Side-chain chemistry at the interface of a minibinder with a Roadblock/LAMTOR2 domain

A binder at this site had to cover exposed phenylalanine and methionine side chains on a helix while accommodating the charged and polar groups around them. The target was a Roadblock/LAMTOR2 domain-containing protein from Methanomicrobiales, approached by the second and third helices of an 86-residue minibinder.

Target sequence: MVQVSESVVVMHDTGDDAVARAVPELDDVLKIKGVGTAFLIRNDGSVVTMAGDPEPDIGGLSASSLRLVFESGMIANRIRDGPLSQIFLEFENRVLMIQEVDQDGVIAVIARPDANIGRISYHMKKQGQRPVPAG

Starting binder: GIAELRRLLAEARTFLNDDQQRLADMIEELIDNFAEVSAQPPSPETEAWKRDIAKAVRRHMEFLAGQNPAAADDARRIVEEIEALL

Computed backbone of the complex, before any changes:
Amino acid sequence: MVQVSESVVVMHDTGDDAVARAVPELDDVLKIKGVGTAFLIRNDGSVVTMAGDPEPDIGGLSASSLRLVFESGMIANRIRDGPLSQIFLEFENRVLMIQEVDQDGVIAVIARPDANIGRISYHMKKQGQRPVPAG
Amino acid sequence: GIAELRRLLAEARTFLNDDQQRLADMIEELIDNFAEVSAQPPSPETEAWKRDIAKAVRRHMEFLAGQNPAAADDARRIVEEIEALL
Repeated sequence: MVQVSESVVVMHDTGDDAVARAVPELDDVLKIKGVGTAFLIRNDGSVVTMAGDPEPDIGGLSASSLRLVFESGMIANRIRDGPLSQIFLEFENRVLMIQEVDQDGVIAVIARPDANIGRISYHMKKQGQRPVPAG
Repeated sequence: GIAELRRLLAEARTFLNDDQQRLADMIEELIDNFAEVSAQPPSPETEAWKRDIAKAVRRHMEFLAGQNPAAADDARRIVEEIEALL
């Protein structure tokens, strides 16, 4: 947990954006067969939370995930066929899935290579389409 | 407007390392696209494109500010400026 210097800085309210509101939803993603790790990343590169199996270089992975979203977003902008939805990276030993969390950050999911990617993708799209409560 | 966005980006570049210049290049392309879309007659489609571009700019600038505090003020102003044009 990141701790800021003073209790008076309670006014640093980092718990109010869409990424913070997504924290409880990590448990649902982890229930999908094959998913080992899920983590939420703010646009500044900070990791809000990680659930599941630990990742040794979460900081490097989070920065790389955001850069990939940036580059993929440039492609979406160039072709003008709607906003980026999801990114899948399939490696020999695992799958990394990345999806935007509103405009505040991304969720990243690490799964076994034999996991049902379509099932994970469908679940993540349903979460991303939930209306944000007013106010 | 657009000219102020370009000015702020040029100022921010003076604080950036080589790797971060690539982020600035991406923002420059996004600003150019925003200008192109803004020159078209308003429509639900062009409004959606402008919002999508502004979201991308915000995301890039928040990352830049998190990685390079010296550029954080310019990054914040770029976001404020483009969102004011929506």

All structures and binding outcomes were computed, and none was measured. Substitutions were made in the binder, and each design was built on and compared with the incumbent, the best design up to that point.

1. K55->E with F63->W was predicted to impair binding. Binder F63 had lain against target G45, A63, L66, R67 and F70, with a backbone hydrogen bond to target N43. An indole may have been too bulky there, but the variant could not be placed reliably, leaving the cause uncertain.

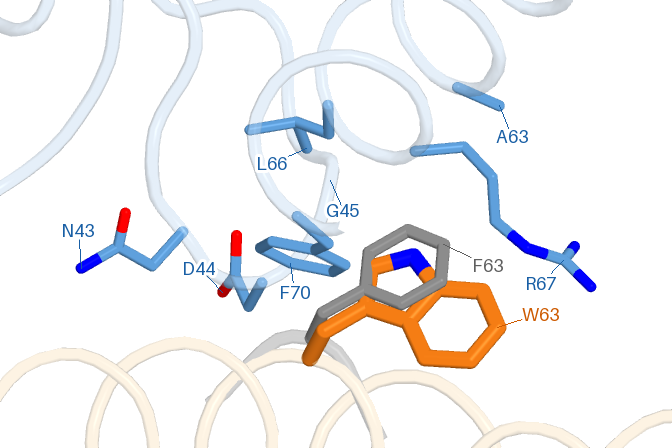
F63->W beside target N43, D44, G45, A63, L66, R67 and F70, with the old side chain gray, the new one orange and target residues blue. The close-ups each come from a single predicted structure, whose polar contacts are dashed; only those that persist from model to model count as bonds in the text.

2. A56->R with E62->Q was expected to enhance affinity. Where alanine had made no stable contact, arginine reached target G73 and formed a salt bridge with target E100. Binder Q62 kept the hydrogen bond to target N43, and binder R59 gained one. Both substitutions made the binder less negative beside an acidic patch, so either could have helped. This design became the incumbent.

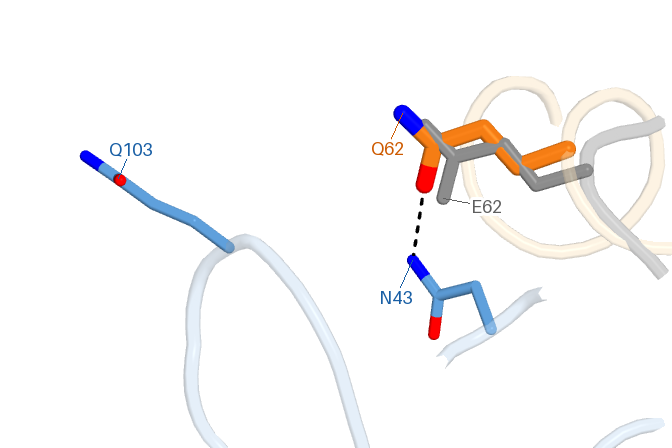
E62->Q with target N43 and Q103.

3. Predicted affinity increased with N33->S and A65->G. The asparagine had only grazed target N77, whereas the shorter serine hydrogen-bonded to it. Binder position 65 stayed clear of the target, making serine the likelier, though unproven, contributor. Both substitutions were carried forward.

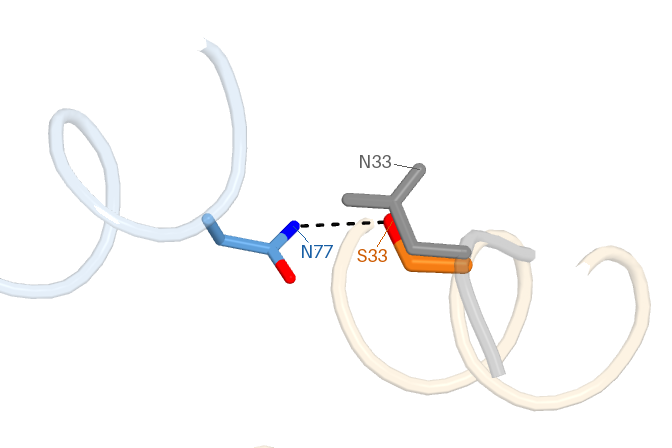
N33->S with target N77.

4. M26->T with R58->L was predicted to destabilize the complex greatly. The long methionine had spanned target F70, E71 and M74, but threonine reached only M74. Leucine still lay against target Q103 but could not replace the arginine's salt bridge to target D104. Either loss could have mattered.

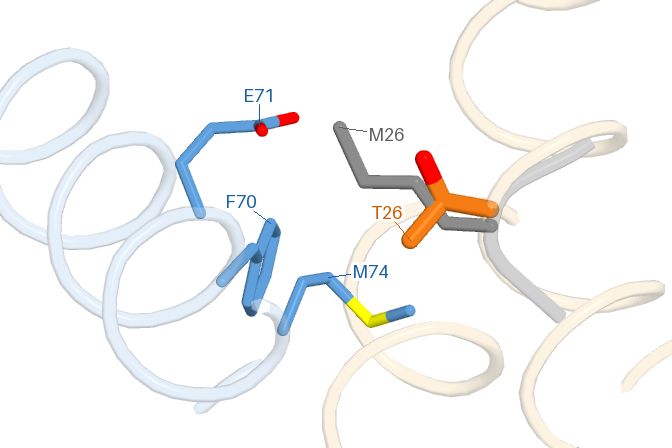
M26->T with target F70, E71 and M74.

5. L5->Q with W49->R was less likely to bind, by the model. Tryptophan had rested against target R80. Arginine added hydrogen bonds to target N77 but put a positive charge beside R80, and repulsion may have outweighed the gain. Binder position 5 lay outside the interface, although glutamine there might have weakened the fold.

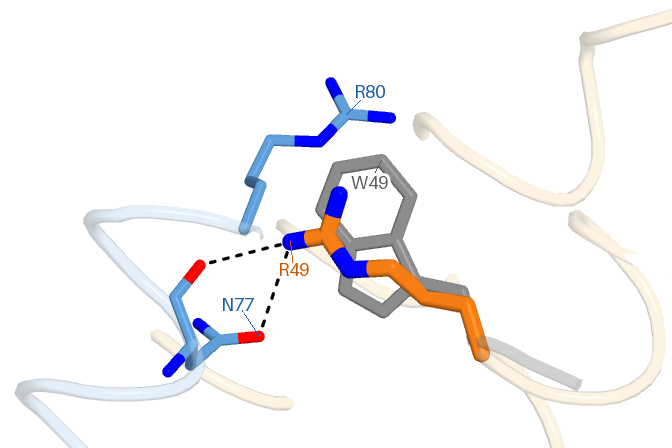
W49->R with target N77 and R80.

6. L23->I, H60->G and D74->K left predicted affinity about the same. Glycine gave up most of the histidine's contact with target F70, while binder I27 and L30 gained contact with that ring, perhaps compensating. Isoleucine touched target R67 as well as F70, and binder K74 lay away from the target. The incumbent was retained.

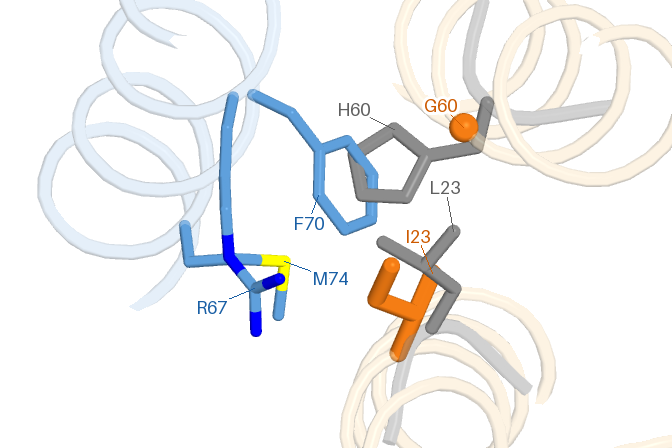
L23->I and H60->G with target R67, F70 and M74.

7. D19->Q, E29->Q and R59->S were expected to reduce affinity. Binder position 19 lost its salt bridge to target R67, while Q29 stayed against target M74. Serine was too short to reproduce the arginine's salt bridge to target E100 or its hydrogen bonds to target N43 and the backbone of D102 and G105. New links from binder K55 to target E100 and binder Q62 to target D104 apparently did not compensate.

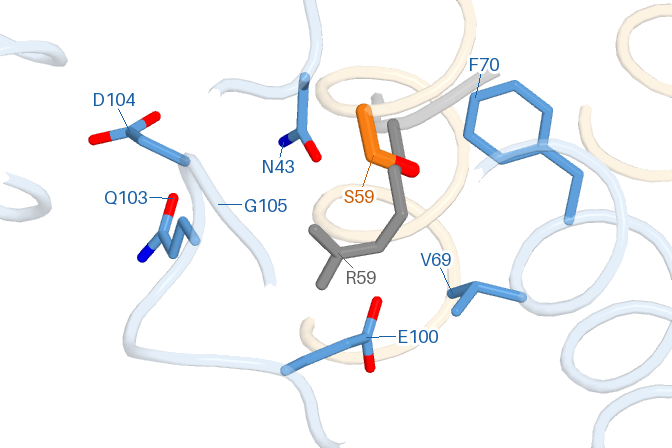
R59->S with target N43, V69, F70, E100, Q103, D104 and G105.

8. Predicted affinity decreased sharply with W49->F, R56->A and Q67->M. Phenylalanine preserved contact with target R80 and added target N77. Alanine, however, gave up target G73 and E100, and methionine could not donate the glutamine's hydrogen bond to the backbone of target D44. These polar losses seemed the likelier cause.

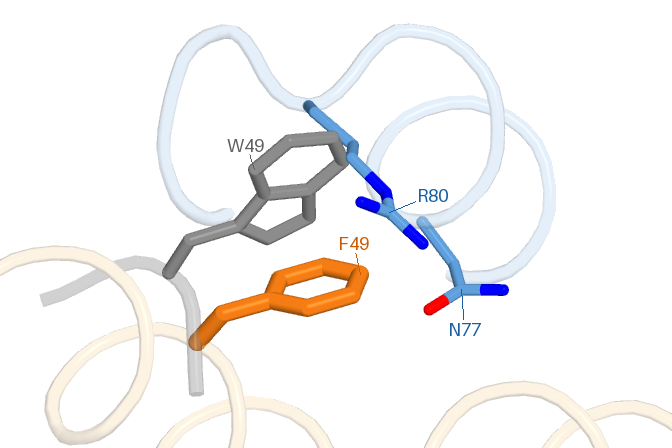
W49->F with target N77 and R80.

9. L23->I with H60->G made no appreciable difference to predicted binding, and the incumbent stood. Binder I27 and L30 again met target F70 as the histidine was removed, and binder K55 replaced R56 in pairing with target E100. The resemblance to design 6 suggested that D74->K had mattered little there.

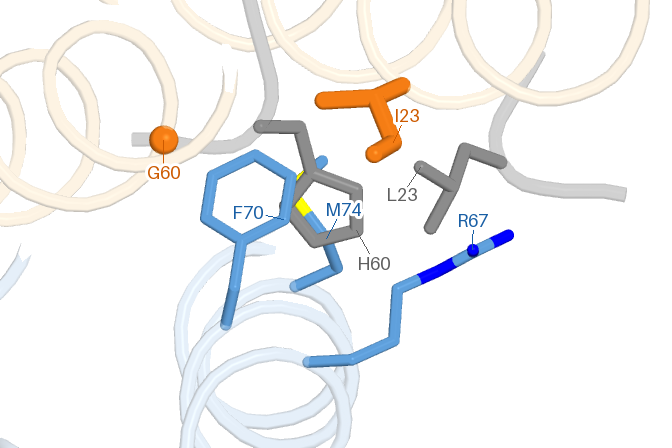
L23->I and H60->G with target R67, F70 and M74.

10. E45->D, W49->F and F63->P were predicted to impair binding severely. No dependable binding geometry emerged. Proline was the chief suspect, since it removed the ring lying against target L66, R67 and F70, lacks a backbone NH and tends to distort helices.

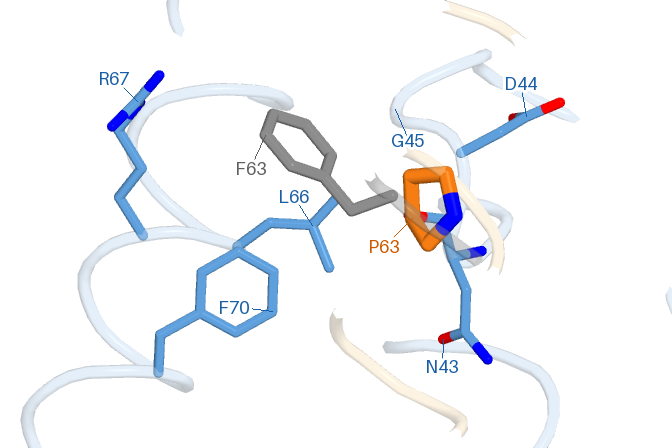
F63->P, with the variant laid onto the earlier design's pose, beside target N43, D44, G45, L66, R67 and F70.

11. E45->P with I53->K was predicted to destabilize the complex. Lysine hydrogen-bonded to target N77, which isoleucine had scarcely reached, and binder position 45 remained outside the interface. The contacts did not explain the decline, which may have arisen within the binder's third helix.

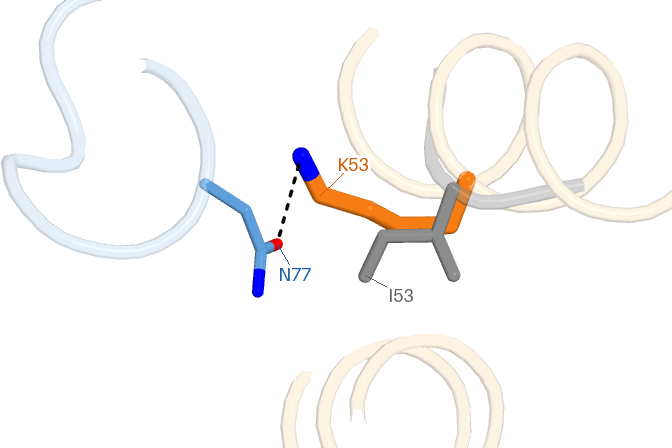
I53->K with target N77.

12. E29->Q, K55->E and F63->W were expected to reduce affinity greatly. Tryptophan kept target N43 and F70 but lost D44, G45, L66 and R67, suggesting that the larger ring fitted poorly. Glutamate largely withdrew from target Q103 and brought negative charge toward an acidic loop, while binder Q29 stayed on target M74. As in design 1, the effects of E55 and W63 could not be separated.

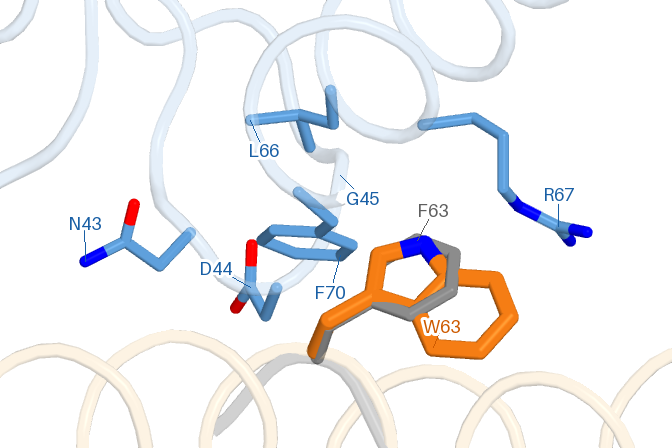
F63->W with target N43, D44, G45, L66, R67 and F70.

13. With E29->R, I53->S and Q67->K, the design was far less likely to bind, by the model. Its placement was too uncertain for contacts to be read. The new positive charges might have been repelled by target R78 and R67, and serine might have loosened the binder's fold.

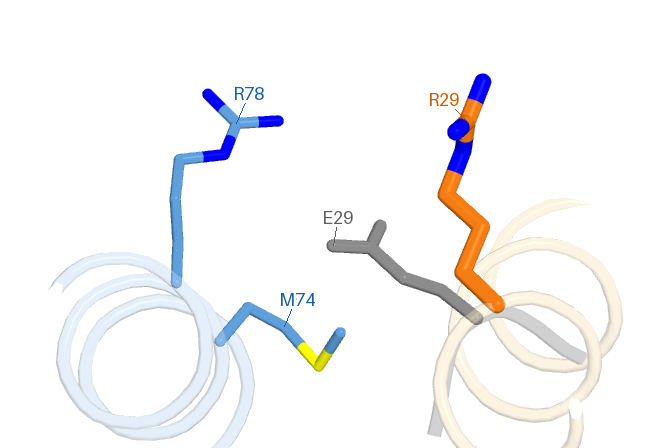
E29->R, with the variant laid onto the earlier design's pose, beside target M74 and R78.

14. D19->L with Q67->Y brought a large decrease in predicted affinity. The salt bridge to target R67 and the hydrogen bond to the backbone of target D44 both disappeared, and neither replacement made a stable contact. Binder R22 paired with target E71, apparently too little to offset these losses.

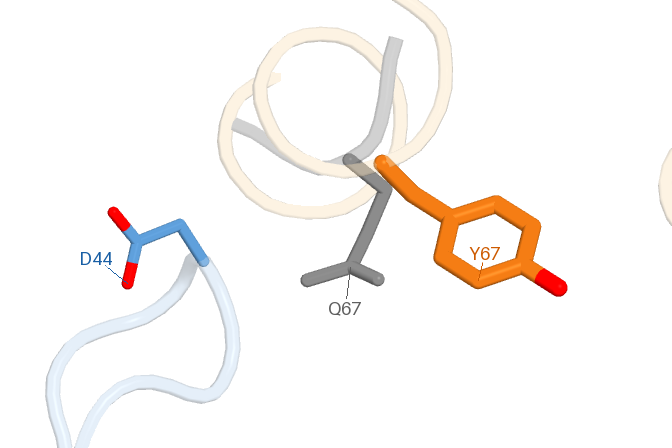
Q67->Y with target D44.

15. D52->N, H60->G and D74->K were predicted to improve binding. Asparagine lay against target P83 as aspartate had, but without a negative charge near target D81. Binder I27 met target F70 as the histidine was removed, and binder R56 left target E100 to hydrogen-bond with the backbone of target G73, D81 and G82. Because the other two substitutions had been neutral alongside L23->I in design 6, D52->N was a plausible contributor, though it was never tested alone. This design became the incumbent.

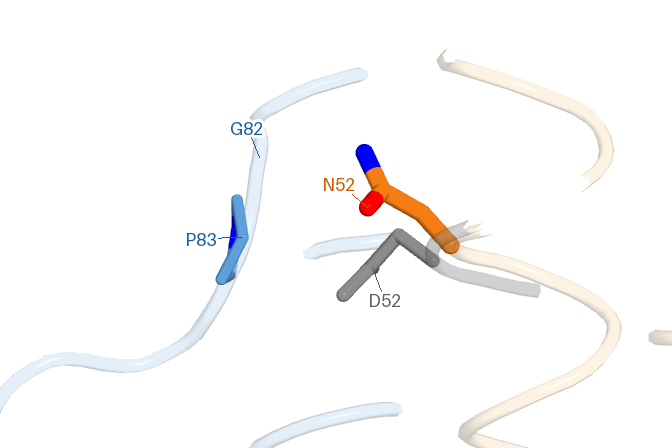
D52->N with target G82 and P83.

16. L23->E, E29->Q and N52->S were predicted to destabilize the complex markedly. Glutamate took over the salt bridge to target R67 from binder D19, but the leucine's nonpolar contact with target F70 was lost. Glutamine gave up the salt bridge that binder E29 made with target R78 in this incumbent, and serine hardly reached target P83.

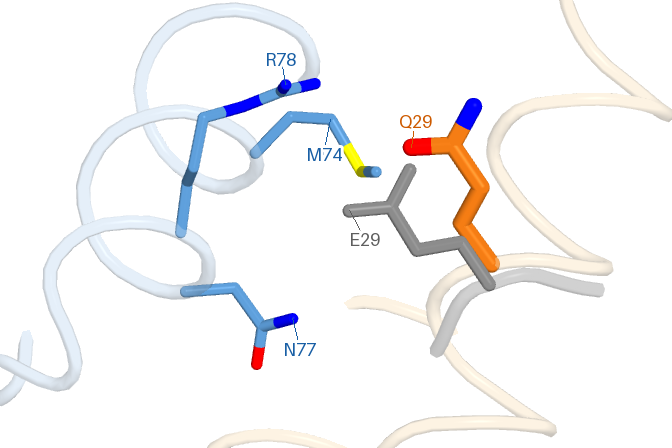
E29->Q with target M74, N77 and R78.

17. K55->L with R56->K was expected to reduce affinity substantially. Leucine kept the contact with target Q103 but removed a positive charge. Lysine preserved the charge at binder position 56 yet lost the hydrogen bonds to the backbone of target G73, D81 and G82, suggesting that the arginine's branched array of donors mattered.

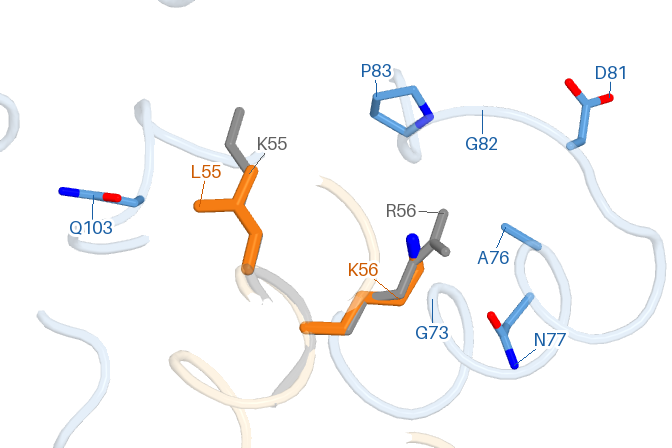
R56->K and K55->L with target G73, A76, N77, D81, G82, P83 and Q103.

Design 15 was the best overall, with a confidently modelled interface and far better predicted binding than the starting design. It carried N33->S, D52->N, A56->R, H60->G, E62->Q, A65->G and D74->K.

Final binder: GIAELRRLLAEARTFLNDDQQRLADMIEELIDSFAEVSAQPPSPETEAWKRNIAKRVRRGMQFLGGQNPAAADKARRIVEEIEALL

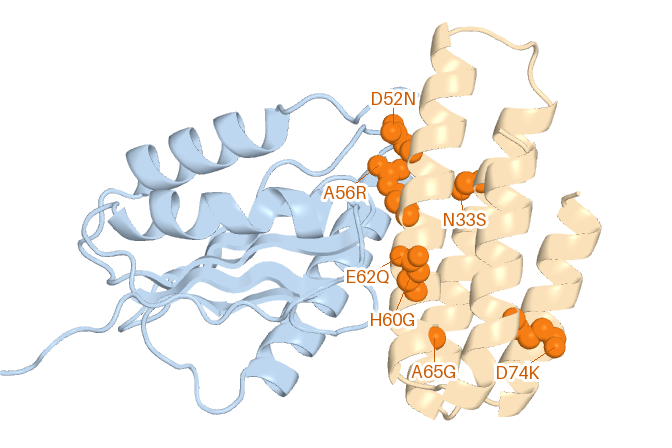
The final complex, with the target pale blue, the binder pale orange and side chains that differ from the start as orange spheres.

The predictions favored a nonpolar center ringed by matched polar groups, although substitutions were always tested in combination. Binder L23, M26, I27 and L30 covered target F70, with M26 and L30 also reaching target M74, and phenylalanine at binder position 63 fitted against target A63, L66 and R67. Arginines were favored at binder positions 56, 58 and 59, where they supplied donors to the target's backbone and countercharges to target D104 and E100. Binder D19 and E29 complemented target R67 and R78, and binder W49 lay against target R80. Neutral polar side chains suited binder positions 33, 52 and 62, facing target N77, P83 and N43, and glycine was tolerated at position 60.

The predictions disfavored designs with tryptophan or proline at binder position 63, a shorter or charged residue in the nonpolar center, or positive charge beside target R80. Replacing any of those three binder arginines, or D19, E29, K55 or Q67, also accompanied weaker predicted binding.